The target was a transposase-associated domain-containing protein from Brassica.

Target sequence, possibly a single domain: MSSGVYYRSWMDKPHLDPNTNLLTEEYVQGIGKFMRLVQQQPDAKSGMLRCPCSTCNNNKVIKEFDVWTHLYMKGFSRNYKVWYLHGEISF

Starting nanobody, numbered sequentially along the chain: EVQLVESGGGLVQPGGSLTLSCAASGFTFSNYMFAWYRQAPGKKRELVAYIAARRVSLYMKSVKGRFTISRDNAKNSVYLQMNSLRAEDTAVYYCAAKNFRDEKDYWGQGTLVTVSS

Co-folded model of the target and the binder:
Amino acid sequence: MSSGVYYRSWMDKPHLDPNTNLLTEEYVQGIGKFMRLVQQQPDAKSGMLRCPCSTCNNNKVIKEFDVWTHLYMKGFSRNYKVWYLHGEISF
Amino acid sequence: EVQLVESGGGLVQPGGSLTLSCAASGFTFSNYMFAWYRQAPGKKRELVAYIAARRVSLYMKSVKGRFTISRDNAKNSVYLQMNSLRAEDTAVYYCAAKNFRDEKDYWGQGTLVTVSS
Repeated sequence: MSSGVYYRSWMDKPHLDPNTNLLTEEYVQGIGKFMRLVQQQPDAKSGMLRCPCSTCNNNKVIKEFDVWTHLYMKGFSRNYKVWYLHGEISF
Repeated sequence: EVQLVESGGGLVQPGGSLTLSCAASGFTFSNYMFAWYRQAPGKKRELVAYIAARRVSLYMKSVKGRFTISRDNAKNSVYLQMNSLRAEDTAVYYCAAKNFRDEKDYWGQGTLVTVSS
């Protein structure tokens, strides 16, 4: 069995709990970390951001509140683990 | 039927504190995230804070460190603790509920907060 914690491994897990059909606690906390990064950026006052969900794929700018709905419905884009389009610096 | 009822607004001096409450009924409370919005005269309604889970909350920059949003699932209630109030915080404050499934938002009727000496 190959299991363990790796960089943002929560993004590869199912985002919904099959018993409750709600976002898993781990996934909600992961989205929270993403939203805190966005809010720290110099231009965060607009309340709008690129939506990183698997359908929008960072190509749509929508309200922060609506990004939660998109992430609930679709999850994060699978290959977007370093959030550089939202100001995260890799290293 | 879905209802959101805000309370706790009023007149307060600069530097003072207020706690706003939002009582929710008519839906499964745990299925929703909640937000406080405010609207000052002549301005657009703006998001103040939201809470997605007990430990996941976010704030607009001008209120960060002064306001705290919380939820009590047992009481079906959402709160906004407002400290160090300023004249620019004067507004009608609205509680809103959003289902994660992109369903229609629900809104309360608002509670007025006036910060004035």

All structures and binding effects were computed and would need experimental confirmation.

The first variant changed nanobody Ala52 to Val and Val56 to Gln in CDR2. Both original residues touched target Trp68, and Val56 also met target Val28 and Gln29. Predicted binding held roughly level with the start, which remained the baseline. Both new residues kept the Trp68 contact, Gln56 exchanged target Gln29 for Gly32, and nanobody Arg101 lost its hydrogen bond to target Tyr72. The largely preserved packing may explain the similar result.

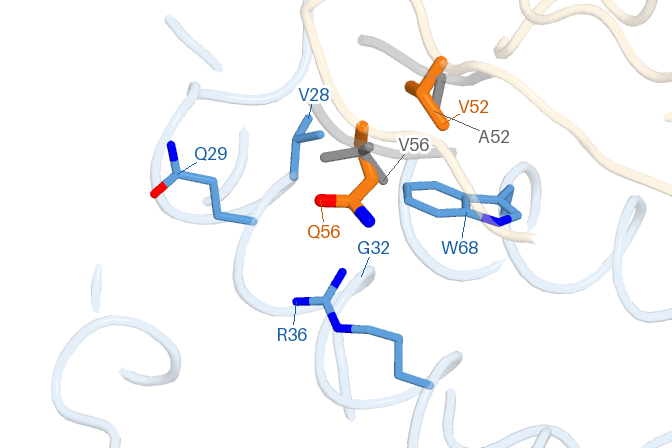
Ala52 to Val and Val56 to Gln near target Val28, Gly32 and Trp68, with old side chains gray, new ones orange and target residues blue. In every panel, a dashed line is a polar contact in that particular model; some don't hold up in repeat predictions, and the text doesn't count them.

Val56 to Tyr was paired with Lys98 to Val in CDR3, where the lysine lay against target Phe65 and formed a salt bridge with Asp66. Modelled engagement likely faded sharply. No reliable pose emerged; the lost charge pair or crowding by tyrosine could have been responsible.

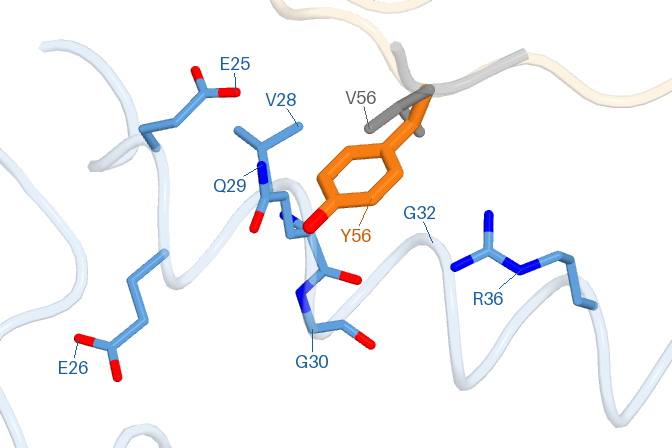
Val56 to Tyr, overlaid on the baseline pose near target Val28 and Gln29.

Ala53 to Thr altered a CDR2 residue without a steady contact, while Lys98 to Arg replaced the same salt-bridging lysine. This variant seemed, by prediction, to bind more strongly and became the baseline. Thr53 reached target Val28. Arg98 kept the lysine's contacts and added a hydrogen bond to the target Phe65 backbone, plausibly because its guanidinium group can serve several partners at once. Either mutation could have helped.

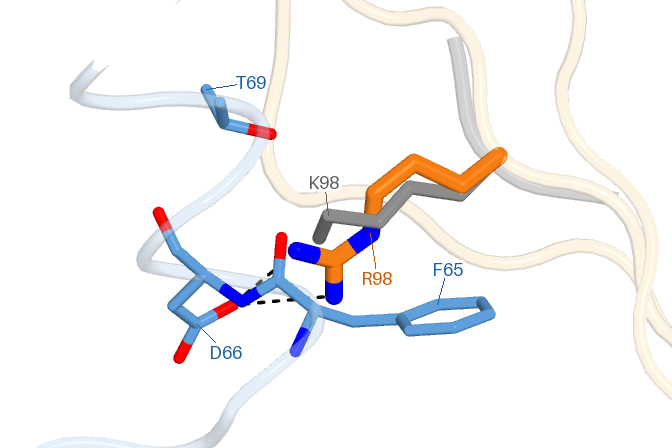
Lys98 to Arg beside target Phe65, Asp66 and Thr69.

Asn31 to Lys in CDR1 accompanied Arg101 to His in CDR3. Asn31 had grazed target Leu22, and Arg101 had packed against and hydrogen-bonded to target Tyr72. Predicted binding worsened greatly. Without a dependable model of the complex, the cause remained unclear.

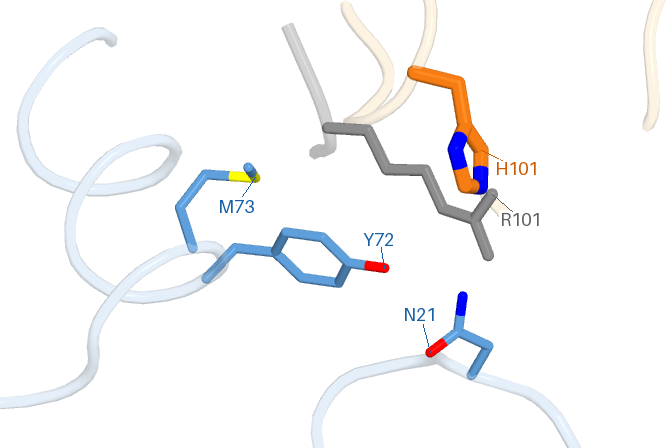
Arg101 to His, overlaid on the baseline pose near target Tyr72.

Arg55 to Ser in CDR2 was combined with Phe100 to Trp in CDR3. Arg55 had only brushed target Glu25, Gln29 and Arg36, whereas Phe100 lay against target Leu23, Trp68 and Tyr72, its backbone hydrogen-bonded to Thr69. Computed engagement likely intensified, and both mutations entered the baseline. Ser55 hydrogen-bonded to target Glu25, and Trp100 kept the packing partners without the backbone bond. The larger ring may have covered this hydrophobic patch better, although its effect was not isolated.

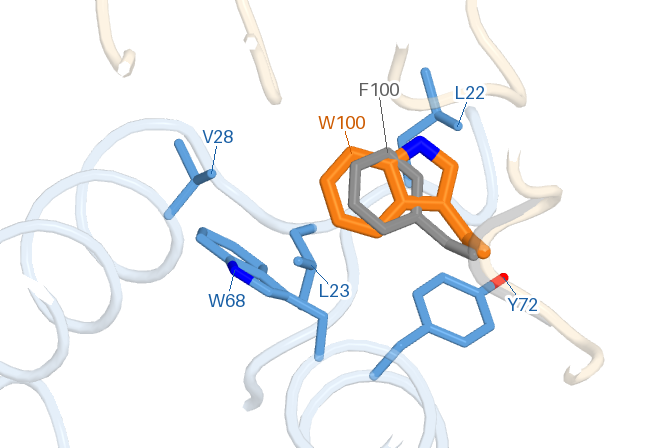
Phe100 to Trp among target Leu23, Trp68 and Tyr72.

Asp102 to Ser and Glu103 to Asp altered CDR3. The Asp102 backbone had hydrogen-bonded to target Thr69; Glu103 had hydrogen-bonded to target His70 and touched Thr69 and the similarly charged Asp66. The variant appeared in the model to bind far less strongly than the baseline. Only glancing contacts survived at these positions, and nanobody Ser57 and Tyr59 lost backbone hydrogen bonds to target Arg36 and Gln39. Aspartate may have been too short to reach His70.

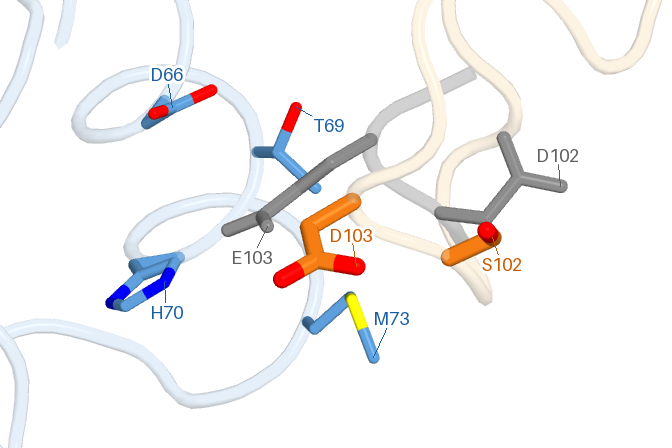
Asp102 to Ser and Glu103 to Asp near target Asp66, Thr69 and His70.

Arg98 to Glu came with Arg101 to Tyr. In this baseline, Arg98 engaged target Phe65, Asp66 and Thr69, and Arg101 rested on target Tyr72. Predicted binding worsened severely. No trustworthy pose was found, possibly because Glu98 turned attraction to target Asp66 into repulsion.

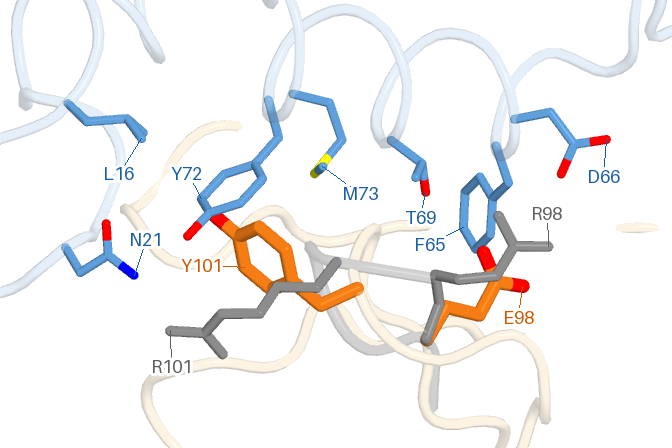
Arg98 to Glu and Arg101 to Tyr, overlaid on the baseline pose near target Asp66 and Tyr72.

Tyr50 to Phe in CDR2 was paired with Glu103 to Asp, at the contact with target His70. Tyr50 had packed against target Glu64, Phe65 and Trp68, hydrogen-bonding to Glu64 and Trp68. Modelled engagement likely fell steeply, leaving the pose uncertain. Loss of the tyrosine hydroxyl was a plausible cause, but Asp103 had already featured in a large decline.

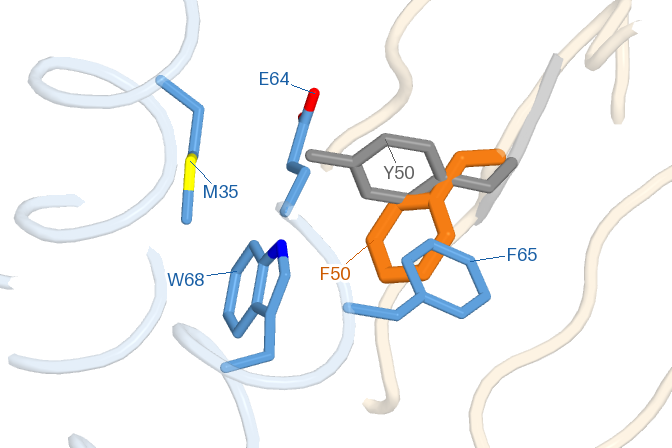
Tyr50 to Phe, overlaid on the baseline pose near target Glu64 and Trp68.

Ser55 to Glu and Arg98 to Leu replaced the partners of target Glu25 and Asp66, respectively. The variant was predicted to bind much less strongly than the baseline and had no settled pose. Glu55 may have repelled target Glu25, and leucine could not supply a salt bridge.

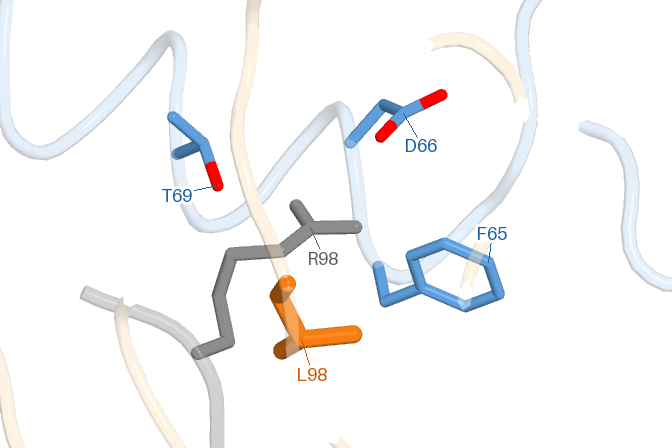
Arg98 to Leu beside target Phe65, Asp66 and Thr69.

Leu58 to Glu changed a CDR2 residue lying against target Met35 and Arg36, while Glu103 to His changed the partner of target His70. Computed binding worsened greatly. New contacts could not be assigned, but a carboxylate may have been poorly suited to the nonpolar methionine surface.

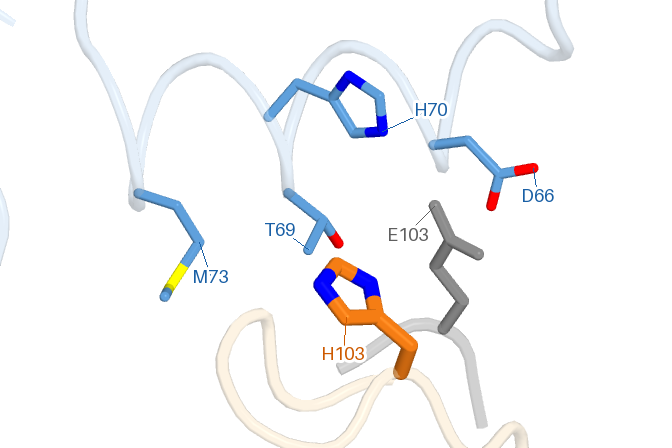
Glu103 to His, overlaid on the baseline pose near target Asp66 and His70.

Ser57 to Phe was combined with Arg98 to Glu. The serine backbone had hydrogen-bonded to target Arg36, and the arginine had paired with target Asp66. Predicted engagement likely faded drastically, with no convincing pose. Charge reversal was again a reasonable explanation, though the added bulk at nanobody position 57 could also have mattered.

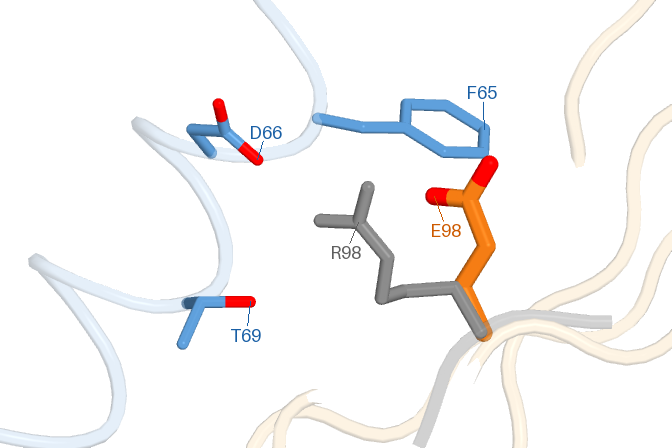
Arg98 to Glu, overlaid on the baseline pose near target Phe65 and Asp66.

Arg98 to Lys and Glu103 to Thr replaced residues that both contacted target Asp66 and Thr69. The calculations suggested far weaker binding than the baseline and gave no reliable pose. Because Lys98 had supported a bound pose in the starting design, suspicion fell more on the short, branched Thr103.

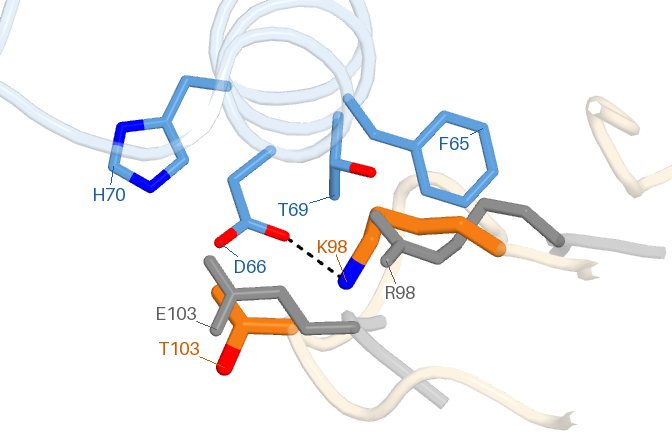
Arg98 to Lys and Glu103 to Thr near target Asp66, Thr69 and His70.

Asn31 to Asp changed the light contact with target Leu22, and Tyr50 to Ala changed the residue against target Glu64, Phe65 and Trp68. Predicted binding worsened sharply. The pose was unresolved, perhaps because alanine offered neither the ring nor the hydroxyl of tyrosine.

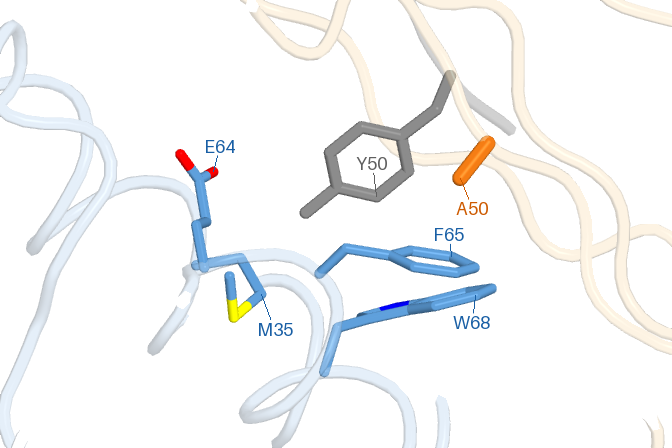
Tyr50 to Ala beside target Glu64, Phe65 and Trp68.

Arg98 to Tyr and Asp102 to Tyr replaced two hydrogen-bonding partners of target Thr69. Modelled engagement likely dropped far below the baseline. No credible pose remained; the salt bridge to target Asp66 could no longer form, and two new rings may have crowded the target helix.

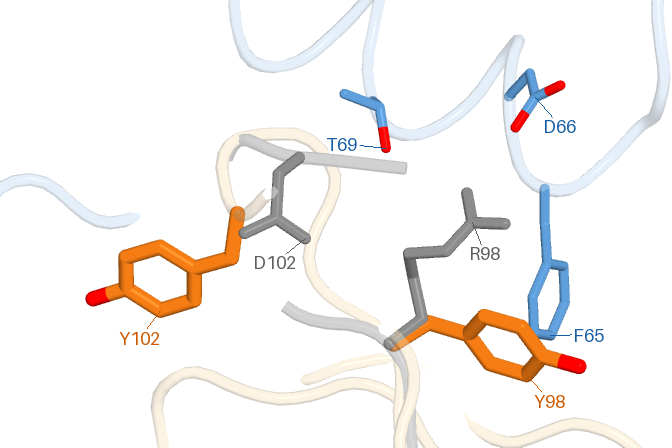
Arg98 to Tyr and Asp102 to Tyr, overlaid on the baseline pose near target Asp66 and Thr69.

Ser30 to Thr in CDR1 accompanied Asp102 to Pro. Ser30 had skimmed target Leu22, and Asp102 had engaged target Thr69 through its backbone. The variant seemed, by prediction, to bind far less strongly, and its placement was uncertain. Proline lacks an amide hydrogen and restricts the backbone, so it may have disrupted that bond or reshaped CDR3.

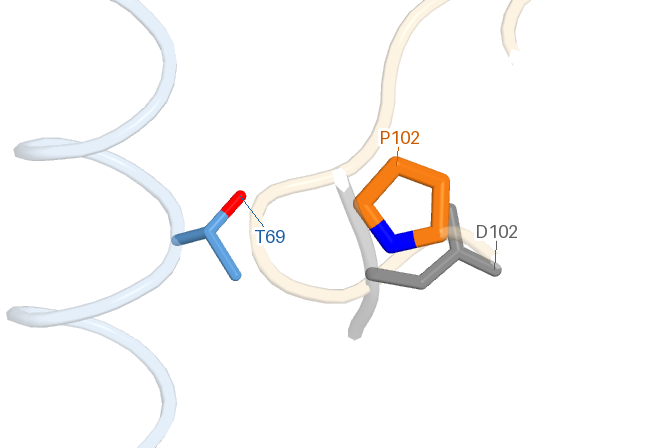
Asp102 to Pro, overlaid on the baseline pose near target Thr69.

Trp100 to Phe was paired with Arg101 to His. Both old residues had touched target Tyr72, and Trp100 also met target Leu23 and Trp68. Predicted binding worsened. His101 packed against and hydrogen-bonded to target Tyr72, while Phe100 regained the backbone bond to target Thr69 but packed only against Tyr72. Reduced hydrophobic coverage may have outweighed the added bonds.

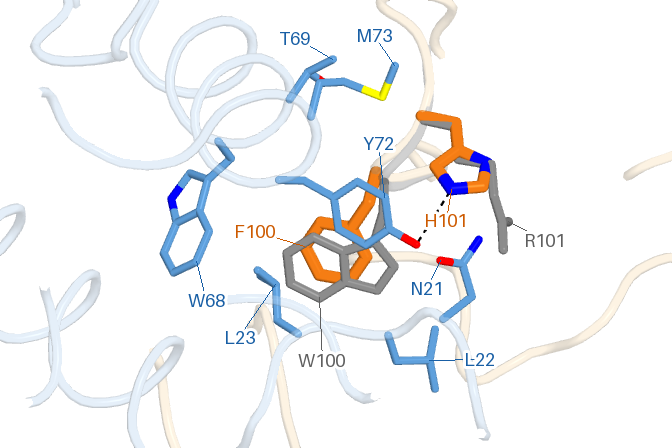
Trp100 to Phe and Arg101 to His near target Leu23, Trp68 and Tyr72.

Thr53 to Phe changed a contact with target Val28, and Trp100 to Asp changed the residue covering target Leu23, Trp68 and Tyr72. Computed engagement likely faded severely, and no firm pose emerged. A small charged residue probably suited the hydrophobic patch poorly, and Phe53 may have been too large.

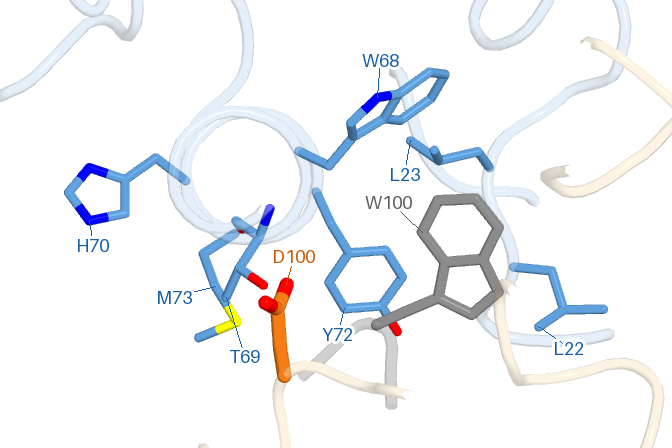
Trp100 to Asp, overlaid on the baseline pose near target Leu23, Trp68 and Tyr72.

Ala52 to Val and Ser55 to Arg replaced residues that touched target Trp68 and hydrogen-bonded to target Glu25, respectively. The variant appeared in the model to bind more strongly and became the baseline. Val52 spanned target Val28 and Trp68, Arg55 lay against target Glu25, and nanobody Thr53 gained packing and a hydrogen bond with Glu25, although Trp100 lost contact with target Trp68. A closer CDR2 fit was a plausible reason. Val52 had brought no clear gain alongside Gln56, so it could not be credited alone.

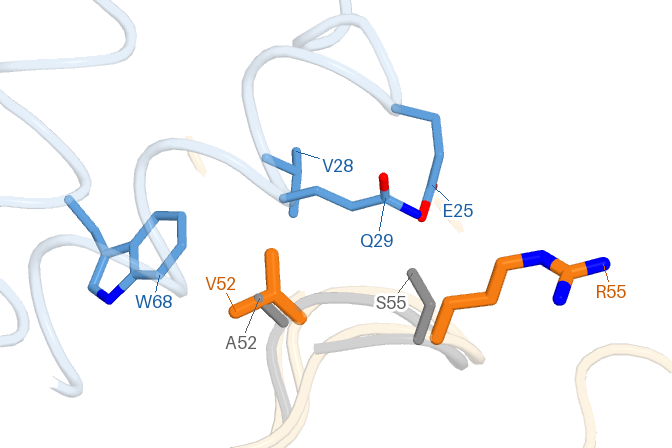
Ala52 to Val and Ser55 to Arg near target Glu25, Val28 and Trp68.

This variant was the best overall, with predicted binding far better than the start. It carried Ala52 to Val, Ala53 to Thr, Lys98 to Arg and Phe100 to Trp.

Final sequence: EVQLVESGGGLVQPGGSLTLSCAASGFTFSNYMFAWYRQAPGKKRELVAYIVTRRVSLYMKSVKGRFTISRDNAKNSVYLQMNSLRAEDTAVYYCAARNWRDEKDYWGQGTLVTVSS

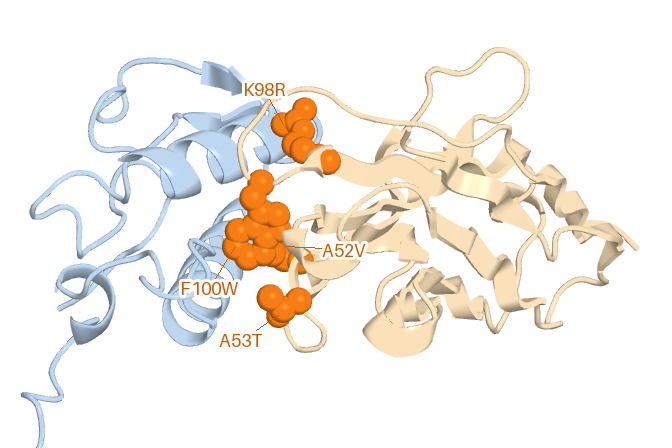
The final complex, with the target pale blue, the nanobody pale orange and side chains differing from the start as orange spheres.

The predictions favored a binder that covered the target's helical aromatic residues: Met33, Ala35 and Tyr50 against target Phe65; Met33, Tyr50 and Val52 against target Trp68; and Trp100 and Arg101 against target Tyr72. The preferred side chains were a hydroxyl-bearing ring at nanobody position 50, a large aromatic at 100, compact residues at 52, 53 and 56 around target Val28, and nonpolar leucine at 58. Polar support came from positively charged Arg98 opposite target Asp66, Glu103 reaching target His70, Thr53 bonding to target Glu25, and backbone hydrogen bonds at nanobody positions 57, 59 and 102. Although paired mutations left individual effects uncertain, the predictions argued against removing the positive charge at 98, replacing Tyr50, Asp102 or Glu103, or placing acidic residues at 55, 58 or 100.